Mutations in a minibinder designed against a TerB family tellurite resistance protein

The target was the TerB family tellurite resistance protein from Robertkochia, possibly a single domain of it.

Target sequence: MKNKEEKLSLLSDLIYLVRSDHDVNEREYLFIQAVARNMKVDDDDLNRLFSDERPPYVAPETEPERILQFQRLLLLMNIDRRIHPKERLALKDCTLKMGLNPIAVDQVLSVMNNYPDRVVPPKVMIDIFKVYYN

Starting binder sequence: MSKKELEKLLKRKKKILKRMIEDPETSDIEIGKMELEVYELMIEIYGGDADELMEEYYDFDFSDFEEN

Predicted structure:
């Protein structure tokens, strides 16, 4: 994670994901807030993102950082065990913007239902992307 | 924090993650959050060198536990 603009762009996409289907609930807000704090983004900046300030889009520079963001998006999408069909489309939109391989993304989504609470282990996700890296 | 201190923290978080996975009361969401922390830390440790990051990332097995 290189700079503030990249951090705000990543947090903006998390907010975009959850708002695609519904108003942000408490569990989703607390998850996004925890991510922001780990990135050292203060609460004022996060609140401005929730108030629809749109930062410039900045994709993560490396594939590991892009896959990490994909992990965040997936975990957030599945955080309350409810099915959110518009969030799946918003998630794929976010991964395309970052430049993740769409075939690998689809493979992760296809195995998602094989796991409890649709939480894909990161090792499984990384192994899928590894096939297309080399 | 120094790279050495970060590596010790990573080792500690991997042990915590193992205990969380083995504990039937730990939810998969909580496991997922800890897995995120492990990968965030791994990227922090190796992110200053693109070749090292790529080498460590795809060979990284933070789940030394055989199963998930």
């Amino acid at each position: 994670m290189k700079n503030k603009e990249e951090k705000l762009s990543l947090l903006s996409d998390l907010i975009y994901l959850v708002r695609s289907d519904h108003d942000v609930n408490e569990r989703e807000y607390l998850f996004i807030q925890a991510v922001a704090r780990n990135m050292k983004v203060d609460d004022d900046d996060l609140n401005r993102l929730f108030s629809d300030e749109r930062p410039p889009y900045v994709a993560p520079e490396t594939e590991p950082e892009r896959i990490l963001q994909f992990q965040r998006l997936l975990l957030l999408m599945n955080i309350d065990r409810r099915i959110h069909p518009k969030e799946r489309l918003a998630l794929k939109d976010c991964t395309l913007k970052m430049g993740l391989n769409p075939i690998a993304v689809d493979q992760v989504l296809s195995v998602m239902n094989n796991y409890p609470d649709r939480v894909v282990p990161p090792k499984v996700m990384i192994d899928i992307f590894k096939v297309y890296y080399n | 924090m120094s790279k050495k201190e970060l590596e010790k923290l990573l080792k500690r978080k991997k042990k915590i993650l193992k205990r969380m996975i083995e504990d039937p009361e730990t939810s998969d969401i909580e496991i997922g959050k800890m897995e995120l922390e492990v990968y965030e830390l791994m990227i922090e440790i190796y992110g200053g060198d693109a070749d090292e990051l790529m080498e460590e990332y795809y060979d990284f097995d933070f789940s030394d536990f055989e199963e998930n």

All structures were computer models, and all effects on binding were predicted from them rather than measured.

Design 1. Mutating binder Leu36 to Tyr, Ile43 to Phe and Tyr57 to Leu was computed to be strongly unfavorable. In the parent, Leu36 lay against target Phe31, Gln71, Arg72 and Leu75, Ile43 against Pro64, Glu65 and Leu68, and Tyr57 against Pro64, Ile67 and Ile126. The variant could not be placed reliably. The new aromatic rings may have crowded the interface, although no mutation was isolated.

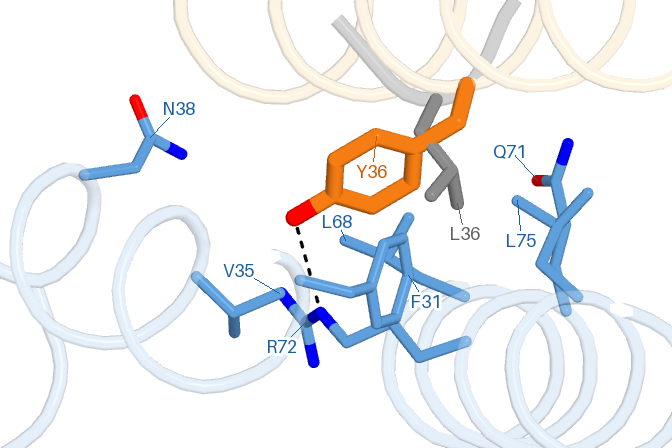
Leu36 to Tyr near target Phe31, Gln71, Arg72 and Leu75, with the old side chain gray, the new one orange and target residues blue. Only one of the repeated predictions is pictured each time, with dashes for its possible hydrogen bonds; a bond that most other predictions lack is treated as absent in the text.

Design 2. Lys33 to Ala alone was computed to be unfavorable and left the binding mode uncertain. The lysine had rested on target Phe31, suggesting that its long aliphatic stem covered the ring better than a methyl group could.

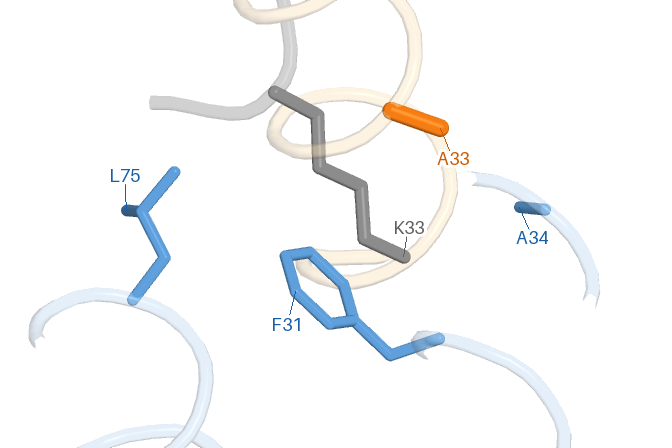
Lys33 to Ala beside target Phe31, Ala34 and Leu75.

Design 3. The combination of Leu36 to Phe, Asp61 to Asn and Phe62 to Asn was computed to be strongly unfavorable. No dependable complex emerged. Asp61 had contacted target Lys123, whereas Phe62 had no stable partner. Crowding at position 36 or loss of an acid near that lysine could have contributed.

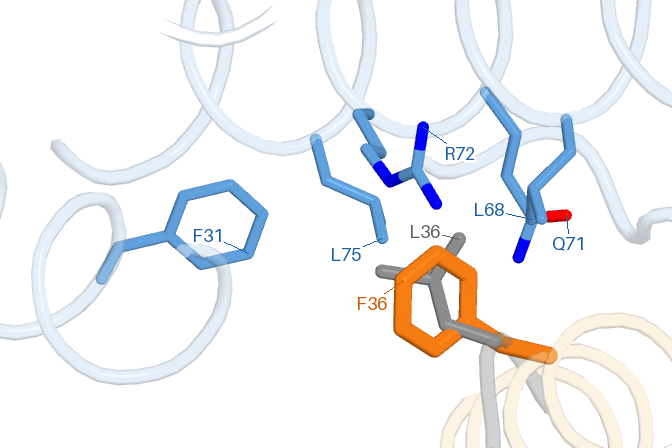
Leu36 to Phe among target Phe31, Gln71, Arg72 and Leu75.

Design 4. On its own, Ile43 to Arg was computed to be strongly unfavorable, with no trustworthy docking arrangement. Despite the nearby target Glu65, the site formed with Pro64 and Leu68 apparently suited a compact hydrophobic residue better than a long, charged one.

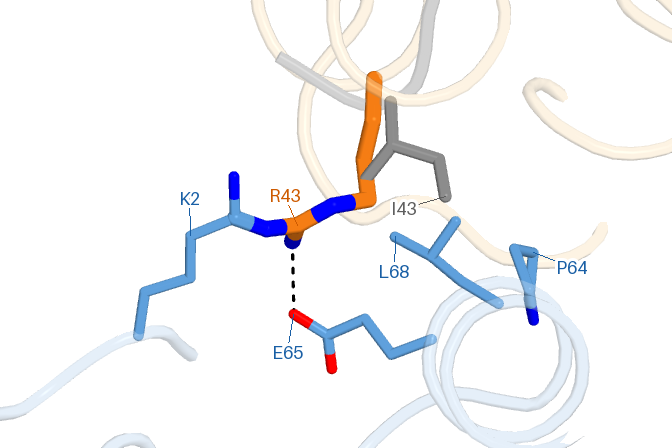
Ile43 to Arg near target Pro64, Glu65 and Leu68.

Design 5. Met54 to Gln, in the binder's third helix, was computed to be strongly favorable, and this design became the parent. Methionine had packed against target Pro64 and Tyr133, while glutamine made no persistent contact, so the contacts did not explain the gain. A polar residue here may have let the helix settle differently.

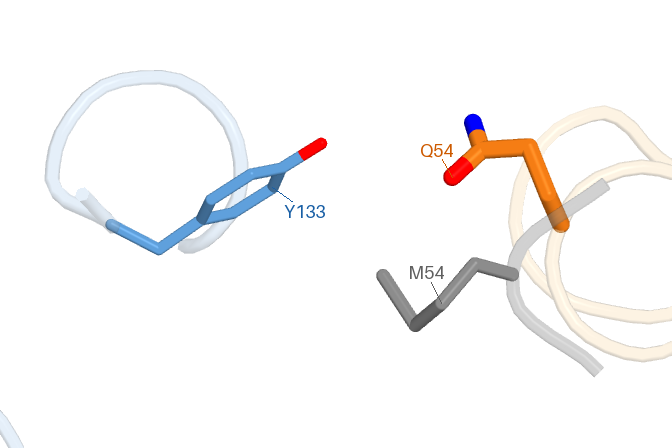
Met54 to Gln near target Tyr133, with the old binder superposed on the new pose.

Design 6. Together, Gly32 to Val, Tyr57 to Glu and Tyr58 to Phe were computed to be strongly unfavorable. The variant lacked a reliable pose. Gly32 had only grazed target Leu75 and Val119, and both tyrosines had contacted Pro64 and Ile126, with Tyr58 also reaching Lys130. Placing a carboxylate against that nonpolar surface was one plausible cost.

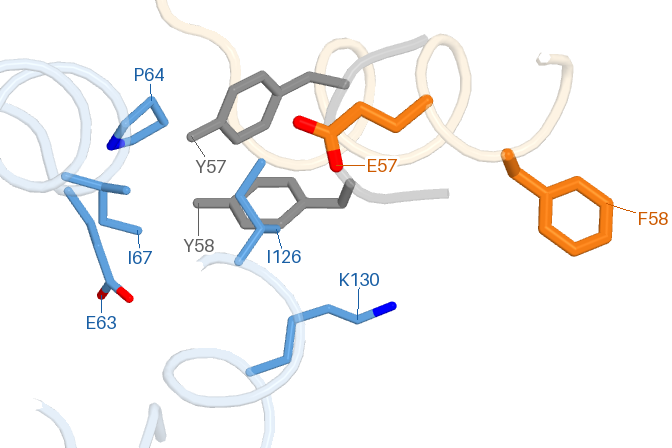
Tyr57 to Glu and Tyr58 to Phe near target Pro64, Ile126 and Lys130, with the variant superposed on the earlier pose.

Design 7. Asp28 to Met, Leu53 to Ile and Phe60 to Thr were jointly computed to be neutral, and the parent was kept. Met28 retained contact with target Pro116 and Val119 and removed a like-charge pairing with Asp117. Ile53 sat more firmly on target Pro64, while Thr60 lost a marginal contact with Lys123. These changes were apparently minor or offsetting.

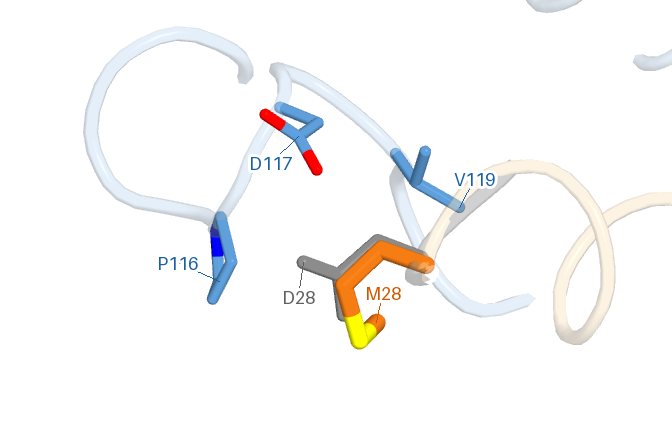
Asp28 to Met beside target Pro116, Asp117 and Val119.

Design 8. A design carrying Ile43 to Met, Asp59 to Asn and Phe60 to Tyr was computed to be unfavorable. Met43 kept the isoleucine's partners, and position 60 still only brushed target Lys123. The clearest loss was the salt bridge from Asp59 to target Lys130, though its share of the effect was not isolated.

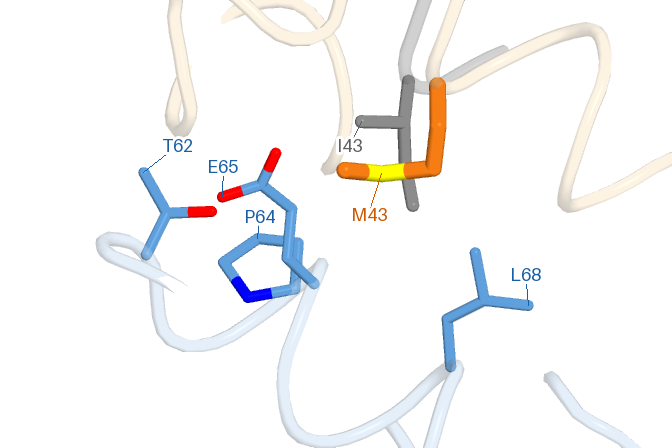
Ile43 to Met against target Pro64, Glu65 and Leu68.

Design 9. The single mutation Tyr57 to Ile was computed to be unfavorable. Isoleucine held on to target Ile126 but lost Pro64, and a new hydrogen bond from binder Tyr58 to target Asp127 did not compensate. The broad aromatic ring probably covered this surface more effectively.

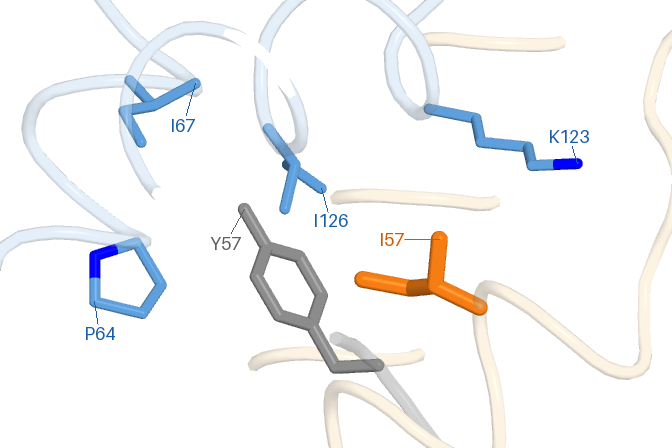
Tyr57 to Ile near target Pro64 and Ile126.

Design 10. Glu35 to Leu, Ile43 to Leu and Phe60 to Glu were computed to be strongly unfavorable as a set, and the complex was poorly defined. Glu35 had lain on target Pro122, and Phe60 had skimmed Lys123. Leucine preserved hydrophobicity at position 43 but moved the branch point, which may have mattered beside target Pro64 and Leu68.

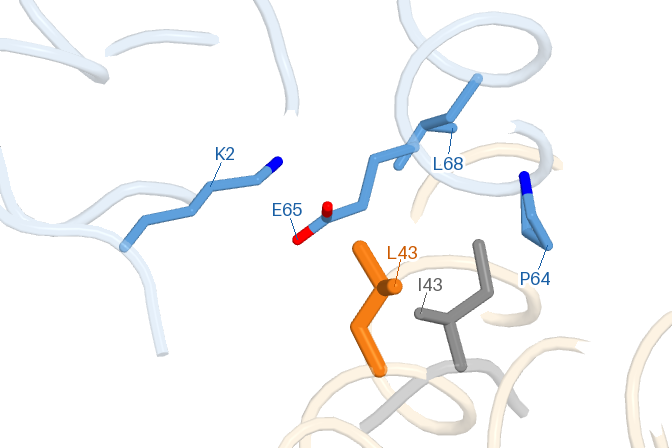
Ile43 to Leu near target Pro64, Glu65 and Leu68.

Design 11. Combining Ile29 to Val, Glu40 to Phe and Tyr58 to Gln was computed to be strongly unfavorable. No credible pose was obtained. Phenylalanine could not replace the salt bridge from Glu40 to target Arg72. The other mutations shrank side chains that had packed on the target, Ile29 on Ile79 and Tyr58 on Pro64, Ile126 and Lys130, so the cause remained ambiguous.

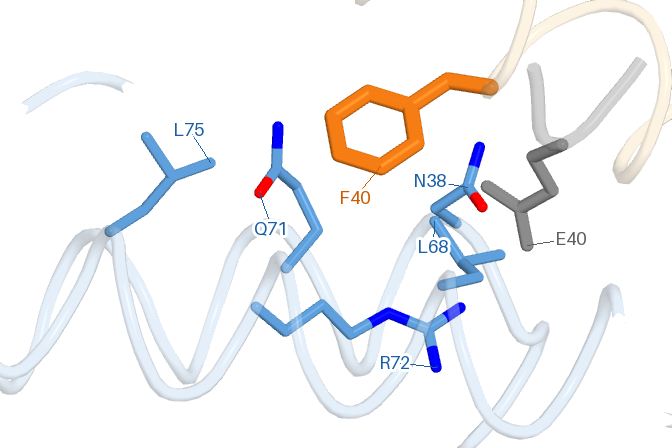
Glu40 to Phe near target Asn38, Leu68 and Arg72.

Design 12. Asp28 to Lys, Ala50 to Met and Glu66 to Tyr were computed to be favorable, and all were carried into the new parent. Where alanine had made no lasting contact, Met50 reached target Glu63, Pro64, Ile67, Phe129, Lys130 and Tyr133, plausibly filling a largely hydrophobic pocket. Lys28 put a positive charge beside target Asp117, and Tyr66 had no stable partner. Met50 was the likeliest contributor but was not tested alone.

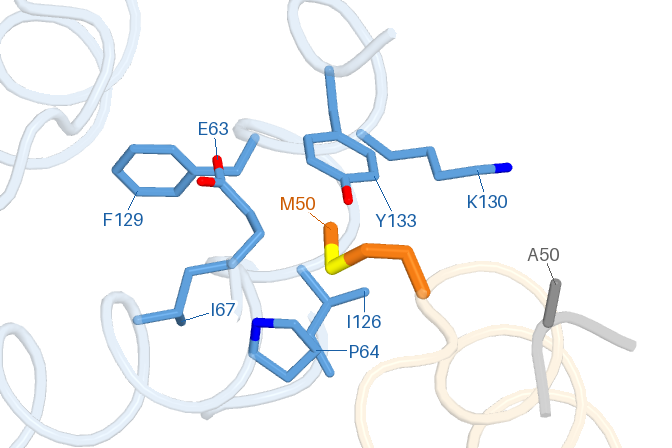
Ala50 to Met among target Pro64, Ile67, Phe129 and Tyr133, with the old binder superposed on the new pose.

Design 13. Truncating Glu35 to Ala was computed to be unfavorable. Alanine kept target Pro122 but lost Pro121. Elsewhere, binder Tyr39 left target Pro64 and Pro122 for Gln71, and Met50 lost Phe129, suggesting that the glutamate helped to seat the binder.

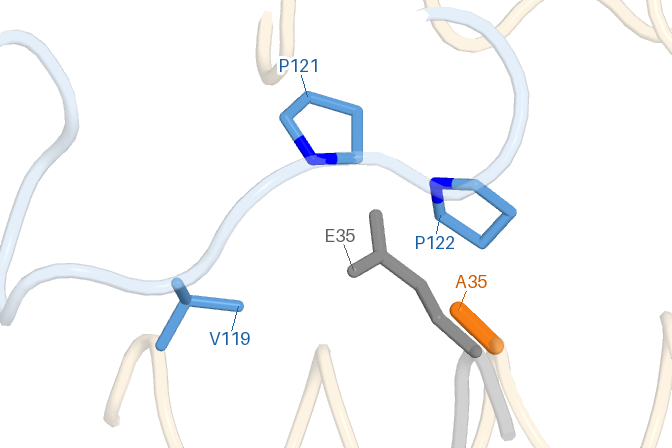
Glu35 to Ala beside target Pro121 and Pro122.

Design 14. With Lys28 to Ala, Glu35 to Lys and Gln54 to Trp, the outcome was computed to be strongly unfavorable. In this parent, Gln54 hydrogen-bonded to target Asp127 and Lys130. Tryptophan exchanged those bonds for packing on Ile126, Lys130 and Tyr133, and binder Met50 lost target Glu63 and Lys130, perhaps through crowding. Ala28 also gave up the charge near target Asp117, and Lys35 lost Pro121.

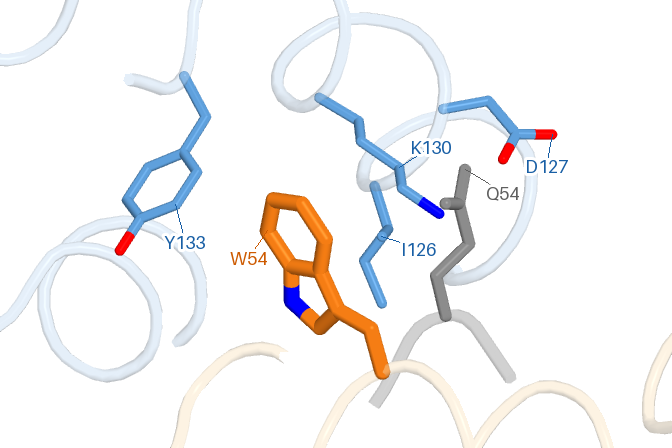
Gln54 to Trp near target Ile126, Asp127, Lys130 and Tyr133.

Design 15. Met34 to Gln, Tyr39 to Leu and Ile43 to Val were computed to be favorable together, giving a new parent. Leu39 packed on target Leu68, Gln71 and Pro122, giving up the tyrosine's contacts with Ile67 and Ile126 and its hydrogen bond to the Pro64 backbone. Val43 kept the isoleucine's partners, and position 34 remained away from the target. Binder Leu53 gained target Ile126, so the smaller side chains may have allowed a closer fit.

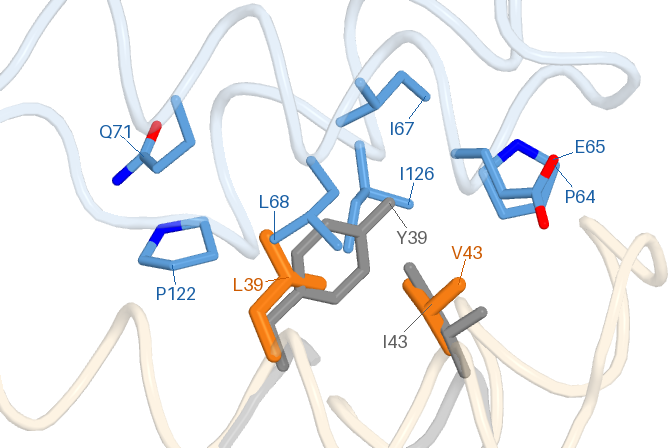
Tyr39 to Leu and Ile43 to Val near target Pro64, Leu68, Gln71 and Pro122.

Design 16. The mutations Lys33 to Ala, Tyr57 to Ile and Phe65 to Tyr were computed to be unfavorable, as the first two had been separately. Ala33 only grazed target Phe31, Ile57 retained Pro122, Lys123 and Ile126, and Tyr65 lightly met Val119. Binder Lys28 gained a salt bridge to target Asp117, but Glu35 lost Pro122 and Leu39 lost Leu68.

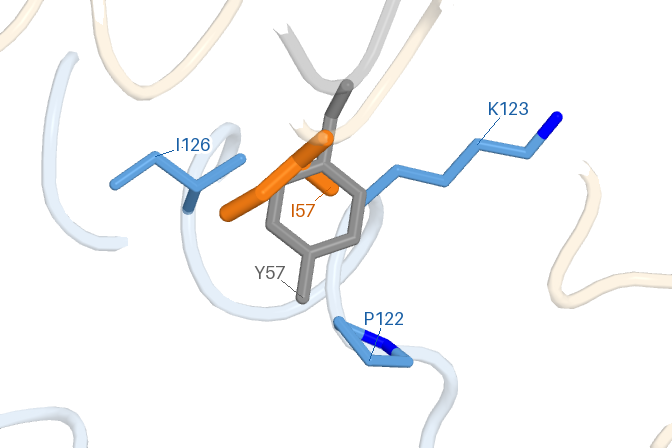
Tyr57 to Ile against target Pro122, Lys123 and Ile126.

Design 17. Leu36 to Phe, Asp49 to Asn and Gln54 to Arg were computed to be strongly unfavorable, and the binder could not be positioned with confidence. Asp49, in a loop, had scarcely met target Pro64. A ring at position 36 may have been too bulky beside target Phe31, and Arg54 may have been repelled by Lys130.

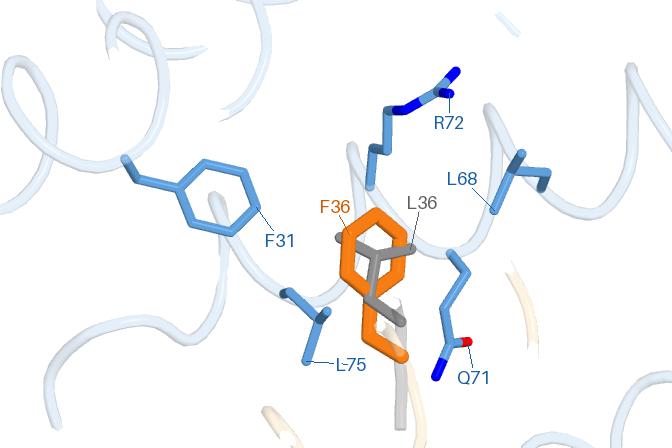
Leu36 to Phe near target Phe31, Gln71 and Arg72.

Design 15 was the best overall. It combined the mutations of designs 5, 12 and 15, had a confidently modelled interface and was computed to be far more favorable than the starting binder.

Final binder sequence: MSKKELEKLLKRKKKILKRMIEDPETSKIEIGKQELEVLELMVEIYGGDMDELQEEYYDFDFSDFYEN

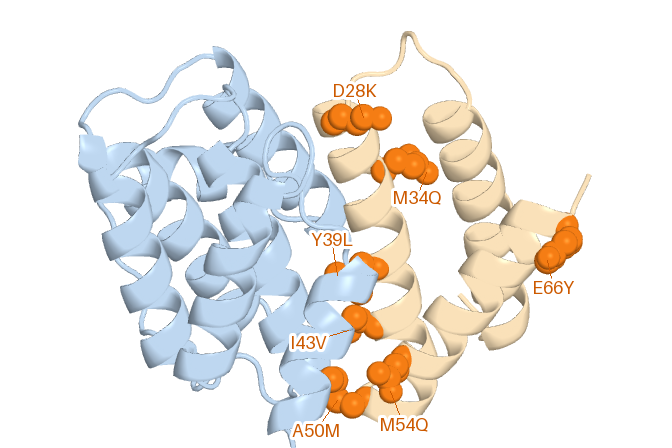
The final complex, with the target pale blue, the binder pale orange and side chains differing from the start shown as orange spheres.

On the binder's second helix, the predictions favored compact aliphatic residues: Leu36 against target Phe31, Gln71 and Arg72, Leu39 against Leu68 and Pro122, and a β-branched Val43 against Pro64 and Leu68. Around these, they favored long side chains, with Lys33 on target Phe31, Glu35 on Pro122 and Glu40 paired with Arg72. On the third helix, they favored Met50 in the pocket lined by target Ile67, Phe129 and Tyr133, a neutral polar Gln54 beside Asp127, and an aromatic Tyr57 over Ile126. An acid also paired with target Lys130, finally supplied by Asp51.

The predictions disfavored alanine at binder position 33 or 35, arginine at 43 and isoleucine at 57. Aromatic residues at 36, 40 or 43, and tryptophan or arginine at 54, also fared poorly, although these appeared only alongside other mutations.